The target was a phosphopantetheine-binding protein from Burkholderiaceae.

Target sequence: MKAAIRTILSEVARLDVPVESLDDQADLYAAGLSSLATVHVMLAMENTLGIEIPDRLLTRQLFRSISSLAAAAEQIKQEQEAA

Starting nanobody, numbered sequentially along the chain: EVQLVESGGGVVQPGGSLRLSCAASGFPPGFDFMYWYRQAAGIERELIASIDIGGSTRYVDSVKGRFTISRDNSENTMYLQMNSLRAEDTGLYYCTAVYIEELPDDFRIPKYWGQGTLVTVSS

This is the structural model for those sequences.
Amino acid sequence: MKAAIRTILSEVARLDVPVESLDDQADLYAAGLSSLATVHVMLAMENTLGIEIPDRLLTRQLFRSISSLAAAAEQIKQEQEAA
Amino acid sequence: EVQLVESGGGVVQPGGSLRLSCAASGFPPGFDFMYWYRQAAGIERELIASIDIGGSTRYVDSVKGRFTISRDNSENTMYLQMNSLRAEDTGLYYCTAVYIEELPDDFRIPKYWGQGTLVTVSS
Repeated sequence: MKAAIRTILSEVARLDVPVESLDDQADLYAAGLSSLATVHVMLAMENTLGIEIPDRLLTRQLFRSISSLAAAAEQIKQEQEAA
Repeated sequence: EVQLVESGGGVVQPGGSLRLSCAASGFPPGFDFMYWYRQAAGIERELIASIDIGGSTRYVDSVKGRFTISRDNSENTMYLQMNSLRAEDTGLYYCTAVYIEELPDDFRIPKYWGQGTLVTVSS
């Protein structure tokens, strides 16, 4: 999951630093993630991972780090597959 | 209440054209991001085109050069011009819109969906 998240960020997030320079817990907003870029990341995640992120999770906290994105994506994917 | 209403779907022959519209109501002008999905029978829906408030567009390879997304921010409306239509373009076309809602110490990204408009391409 985290590798897929890193690929998505490198393609759409337009961060100030290379994604490979960030650890999993690094603050993406401090790395240059803009509010508009969060929408690009959301759409790329939904399209690439085959998930639909619930509105309640589409907050600032979701996009804080690679780990937060990966954990949310894994939880959503498991919930959709169990349904 | 926010509503998205698609229109412009119909039946066309291969090589034909259609123009889809998505009108948004019940919301302040200017969605930050608007986009189109399509869903063929028995297939998961796929994102095909997107446009942001600044007019920057993205397309999947299967529609590049044939489809053009545009928006009229003064009327809160998005369009999809579809040219050179093929049988594989047949499906239900949904519009989607996103507004970034700024809050104290946070933001939200409410996402809105239309009901879909049917496009059928058959000879």

All structures and binding effects described here were computed, and none were measured.

## Candidate 1: Y35P/R58M/K111H

The first candidate changed the binder's Tyr35 in CDR1, Arg58 in CDR2 and Lys111 in CDR3. Their contacts were unknown, because the starting design could not be placed reliably on the target. Together the substitutions were predicted to diminish binding, so the start remained the running best. The candidate had no dependable pose either, leaving the result unexplained.

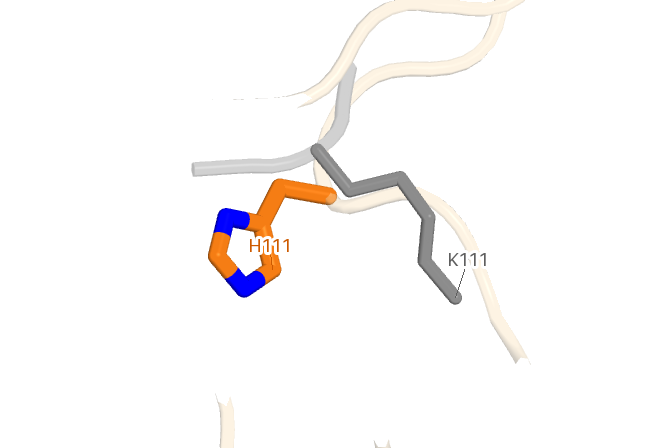
K111H, with the old binder laid onto the new pose, the old side chain gray and the new one orange; target residues, blue in close-ups, are too distant to appear. In every panel, a dashed line is a polar contact in that particular model; the text goes by what most predictions agree on, which may be fewer bonds.

## Candidate 2: K111Y

The binder's Lys111, with no known partner, became tyrosine. Predicted affinity fell. The pose stayed uncertain, but since this substitution stood alone, a flexible, positively charged side chain probably suited the position better than an aromatic ring.

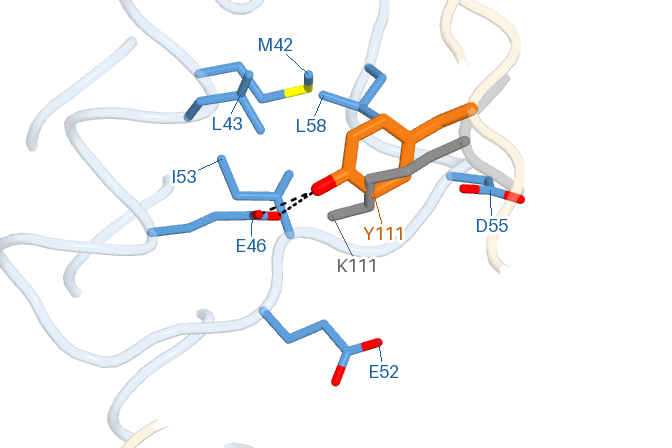
K111Y among target residues including Met42, Glu46, Asp55 and Leu58.

## Candidate 3: F107Q

Phe107 in the binder's CDR3, whose contacts were also undefined, became polar glutamine. This candidate was expected to be a weaker binder. Losing a large hydrophobic surface may have been the cause, although no reliable pose supported that reading.

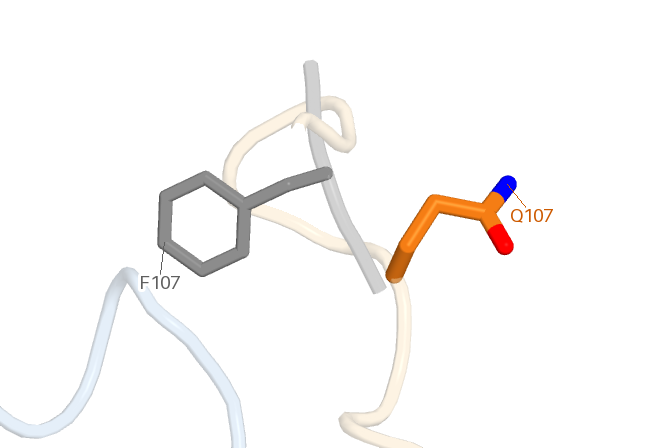
F107Q, with the old binder laid onto the new pose and no target residue near enough to draw.

## Candidate 4: D52E/R58Y/D105L/F107E

In the binder's CDR2, Asp52 was lengthened and Arg58 became aromatic, while in CDR3, Asp105 lost a negative charge and position 107 gained one. The combination was predicted to diminish binding. With no trustworthy contacts before or after, the loss could not be traced to any one substitution.

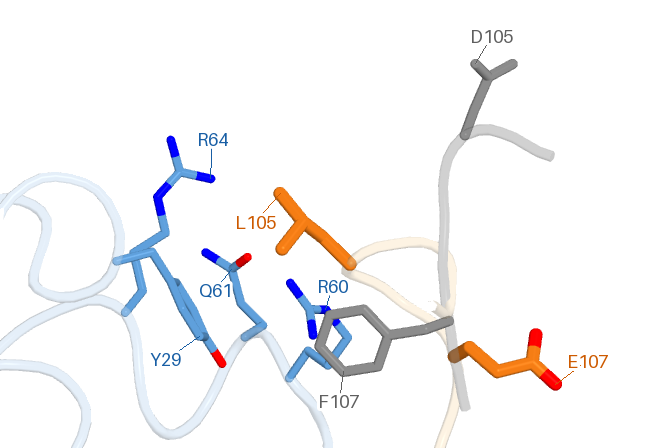
F107E and D105L near target Tyr29, Arg60, Gln61 and Arg64, with the old binder laid onto the new pose.

## Candidate 5: Y35S/R58Y/I109V

Here the binder's Tyr35 and CDR3 residue Ile109 both shrank, and Arg58 again became tyrosine. Predicted affinity fell below that of the starting design. The binding mode remained unresolved and offered no explanation.

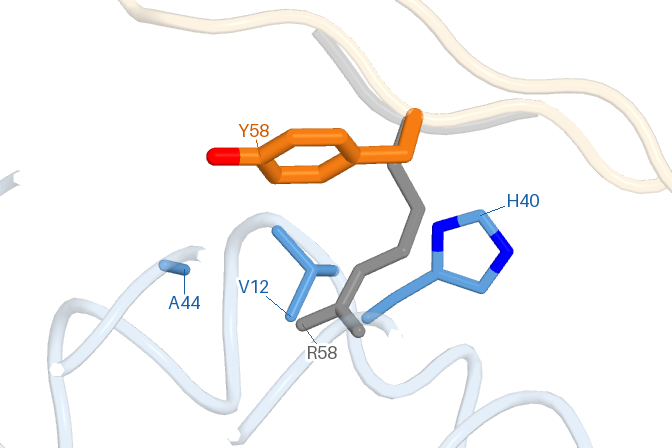
R58Y near target Val12, His40 and Ala44, with the old binder laid onto the new pose.

## Candidate 6: R58Y

The binder's Arg58 was next replaced by tyrosine alone. Predicted affinity was essentially unchanged, and the start stayed the running best. Although the pose was still unclear, this suggested that the losses in candidates 4 and 5 involved their other substitutions.

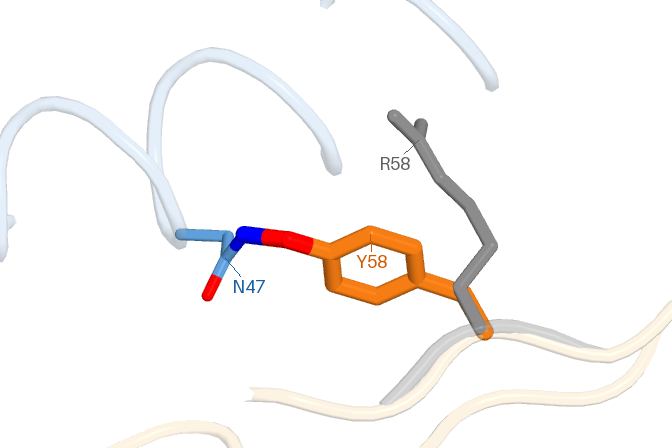
R58Y near target Asn47, with the old binder laid onto the new pose.

## Candidate 7: F33W/D105Y/I109F

Larger, aromatic side chains replaced the binder's Phe33 in CDR1 and Asp105 and Ile109 in CDR3. The result was expected to be a weaker binder. The added bulk may have been hard to accommodate, but no reliable contacts showed where.

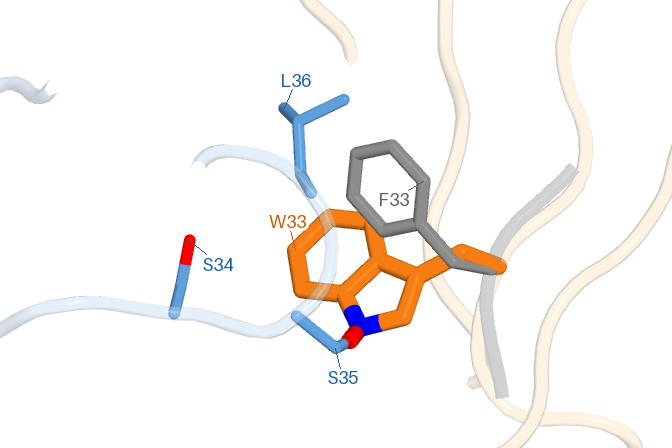
F33W near target Ser34, Ser35 and Leu36, with the old binder laid onto the new pose.

## Candidate 8: Y35D/D105Y/I109F

The same CDR3 substitutions were combined with an aspartate in place of the binder's Tyr35. Predicted affinity fell again, with no settled pose. The shared pair was a possible cause, though neither member was tested alone.

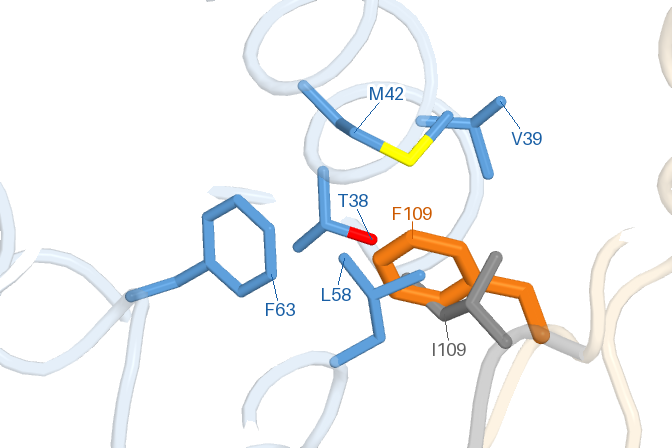
I109F among target Thr38, Val39, Met42, Leu58 and Phe63.

## Candidate 9: Y35L/V98F/I109K

The binder's Tyr35 became leucine, Val98 in CDR3 grew to phenylalanine, and Ile109 became a charged lysine. These substitutions were predicted to diminish binding and were dropped. The placement was too uncertain to reveal why.

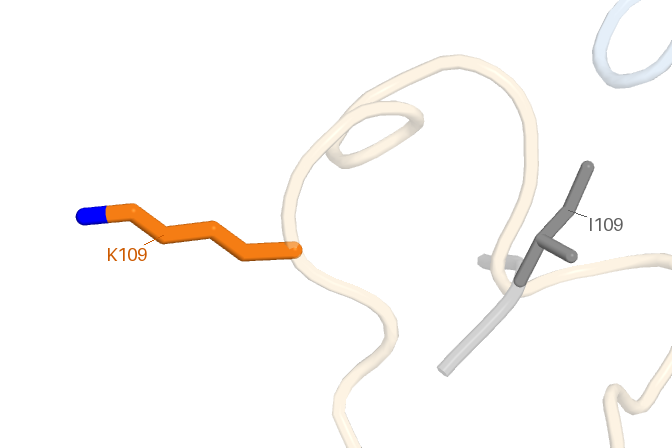
I109K, with the old binder laid onto the new pose and no target residue near enough to draw.

## Candidate 10: F33L

The binder's Phe33, which had no established contacts, became leucine. This was predicted to boost binding greatly, and the candidate became the running best.

The nanobody now adopted a well-defined pose, with Leu33 resting against Val39 and Leu43 on a target helix. Those residues lay about a turn apart and formed a hydrophobic patch. Leucine probably fitted it better than a broad, rigid ring while remaining just as suited to a nonpolar surface. The tryptophan in candidate 7 was consistent with this size preference, although it had not been tested alone.

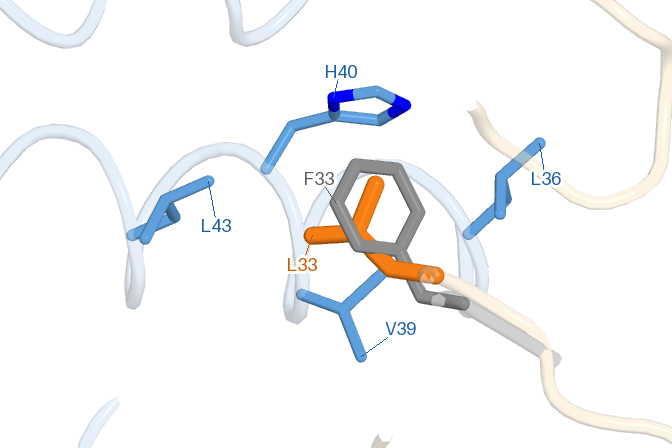
F33L beside target Leu36, Val39, His40 and Leu43.

## Candidate 11: D52T/V98I/E102H/K111R

These substitutions were made on the F33L design. There, the binder's Asp52 lay against target Leu36 and His40 and hydrogen-bonded to the histidine, Val98 touched target Val39 and Met42, and Glu102 in CDR3 formed a salt bridge with target Arg60. The binder's Lys111 ran along target Met42 and Leu58, paired with Glu46 and hydrogen-bonded to the backbone of target Ile53.

Predicted affinity fell sharply. Thr52 only grazed His40, Ile98 kept Val39 but lost Met42, and His102 exchanged the salt bridge for a faint contact with target Ser35. Arg111 kept the lysine's polar interactions and added a salt bridge to target Asp55, but left Leu58. Any of these losses could have contributed.

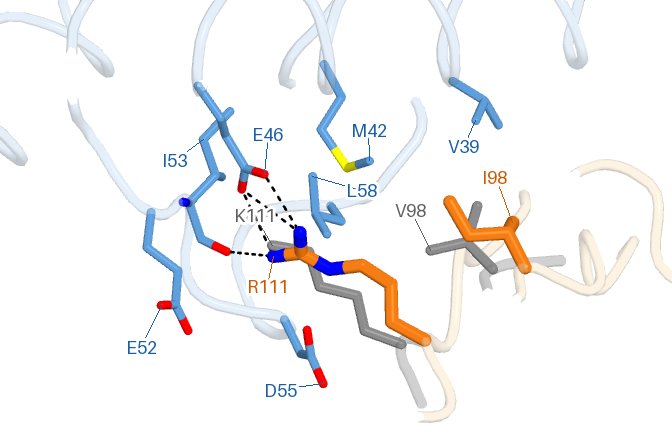
K111R and V98I with target residues including Val39, Met42, Glu46 and Asp55.

## Candidate 12: F107S

Serine replaced the binder's Phe107, whose ring had nestled among target Tyr29, Thr38, Thr59, Arg60 and Phe63. The candidate was expected to be a much weaker binder.

Ser107 made only a backbone hydrogen bond with Arg60. The binder's Asp105 gained interactions with target Gln61 and Arg64, but its Asp106, Ile109 and Lys111 each lost contacts. The ring apparently anchored CDR3 in a way that new polar contacts could not replace, which also fitted the earlier result with glutamine.

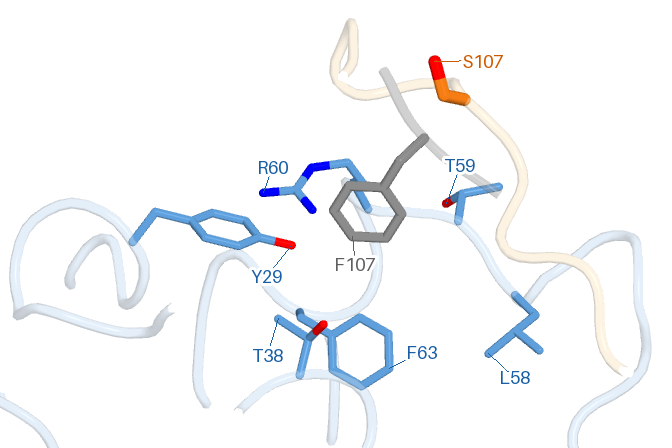
F107S with target residues including Tyr29, Thr38, Arg60 and Phe63.

## Candidate 13: D52T

This candidate isolated the threonine substitution at the binder's Asp52, the neighbour of target Leu36 and hydrogen-bond partner of His40. Predicted affinity fell.

Thr52 lost the hydrogen bond and the Leu36 contact, scarcely reaching His40. The binder's Leu33 and Val98 also lost some packing, although Ile109 gained a backbone hydrogen bond to target Leu58. Aspartate's carboxylate probably had the geometry to engage the histidine. The drop was smaller than in candidate 11, suggesting that other substitutions had added to that loss.

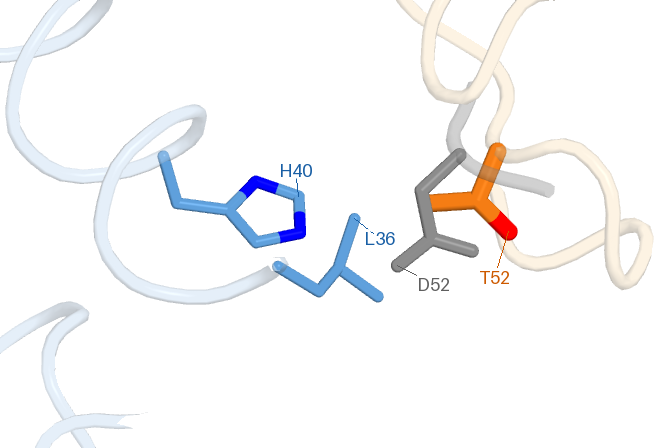
D52T beside target Leu36 and His40.

## Candidate 14: P28T/D52T/I53L/R58G

D52T returned with changes to the binder's Pro28 in CDR1, which had no lasting target contact, Ile53 in CDR2, which brushed target Leu36, and Arg58, which leaned on target Val12. The set was predicted to diminish binding severely, leaving F33L as the running best.

Thr52 again only skimmed His40, and Thr28, Leu53 and Gly58 made no persistent contact. CDR2 seemed to have lost much of its hold. Removing a proline and adding a glycine may also have loosened the binder's backbone.

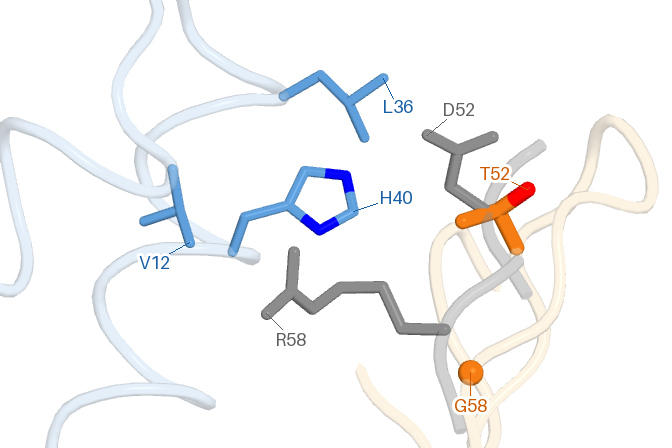
D52T and R58G with target Val12, Leu36 and His40.

## Candidate 15: I53V/D105P/P110L

The binder's Ile53, lightly touching target Leu36, was shortened to valine. In CDR3, proline replaced Asp105, which grazed target Arg60, and leucine replaced Pro110, which had no stable contact. Predicted affinity rose, and all three substitutions joined F33L in the running best.

Val53 sat more fully against Leu36, while Pro105 still only grazed Arg60 and Leu110 found no steady partner. The binder's Ile109 gained packing against target Thr38 and a backbone hydrogen bond with Leu58, although binder Val98 lost target Met42. A closer CDR2 fit or a CDR3 reshaped by the relocated proline could have explained the gain, but the effects were not separated.

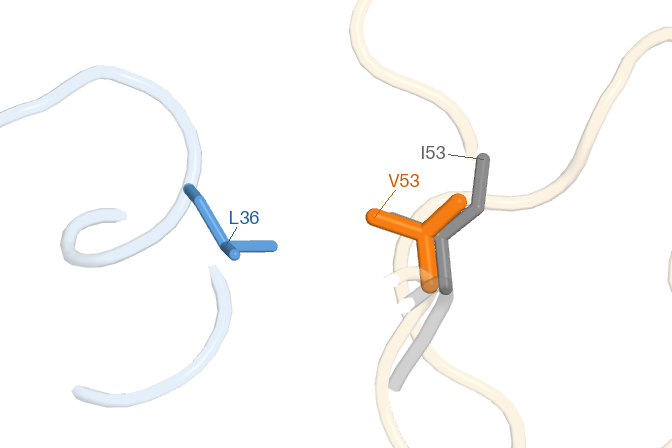
I53V beside target Leu36.

## Candidate 16: K111M

Methionine replaced the binder's Lys111, which had touched target Met42 and Leu58, formed a salt bridge with Glu46 and hydrogen-bonded to the backbone of target Ile53. This was expected to be a far weaker binder than the running best.

Met111 retained only the Met42 contact. Elsewhere, the binder's Leu33 and Leu47 lost packing and Asp52 lost its hydrogen bond, though Arg58 reached target His40. Methionine resembles lysine in shape but lacks its charged hydrogen-bond donor, so the polar tip was probably what mattered. The tyrosine in candidate 2 had pointed the same way.

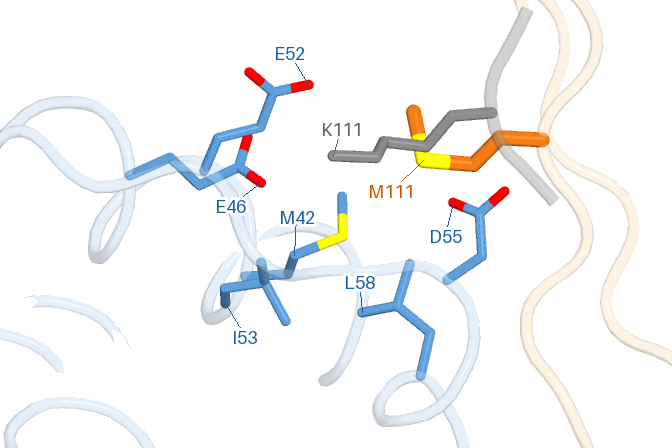
K111M with target residues including Met42, Glu46, Ile53 and Leu58.

## Candidate 17: R58T/E102H/L103S/K111R

Before these substitutions, the binder's Arg58 hydrogen-bonded to the backbone of target Glu11, Glu102 brushed target Ser35, and Leu103 in CDR3 had no regular partner. Lys111 engaged target Met42, Glu46, Ile53 and Leu58. The combination was predicted to boost binding and became the running best.

Arg111 preserved the Met42 packing, the Glu46 salt bridge and the backbone hydrogen bond, but lost Leu58. Thr58 and Ser103 made no steady contact, and His102 remained marginal. The binder's Phe107 gained target Ser35 while losing Thr59 and Phe63, and its Asp106 lost a hydrogen bond to target Arg60.

These contacts did not readily explain the gain. E102H and K111R had also appeared in candidate 11, showing why a substitution should not be judged from a single combination.

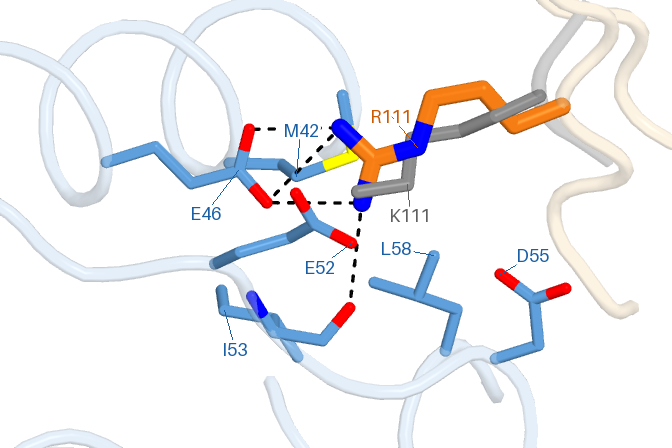
K111R with target residues including Met42, Glu46, Ile53 and Asp55.

## The resulting design

Candidate 17 was the best overall. It carried F33L/I53V/R58T/E102H/L103S/D105P/P110L/K111R and was expected to be a much stronger binder than the start.

Final sequence: EVQLVESGGGVVQPGGSLRLSCAASGFPPGFDLMYWYRQAAGIERELIASIDVGGSTTYVDSVKGRFTISRDNSENTMYLQMNSLRAEDTGLYYCTAVYIEHSPPDFRILRYWGQGTLVTVSS

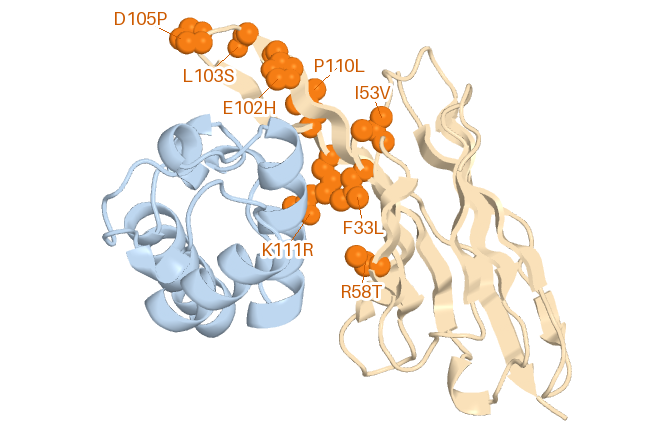
The final complex, with the target pale blue, the binder pale orange and the side chains that differ from the start as orange spheres.

## What the predictions favored

The predictions favored hydrophobic cover for the target helix bearing Leu36, Val39 and Leu43. Leucine at binder position 33 gave the clearest gain, and the binder's Tyr35, Leu47, Val53, Val98, Ile100 and Ile109 completed that surface, though their individual contributions were not isolated. Binder position 107 favored a large hydrophobic ring against target Tyr29, Thr38 and Arg60, with the CDR3 backbone hydrogen-bonded to target Leu58 and Arg60.

Around this core, the favored polar groups were aspartate at binder position 52, facing target His40, and a long, positively charged lysine or arginine at 111, reaching target Glu46 and the backbone of target Ile53. The binder's framework residues Arg45 and Trp113 also met target Glu52, whereas its position 58 appeared tolerant of change. The choices to avoid, by these predictions, were an aromatic ring at binder position 33, threonine at 52, a polar replacement at 107 and an uncharged side chain at 111.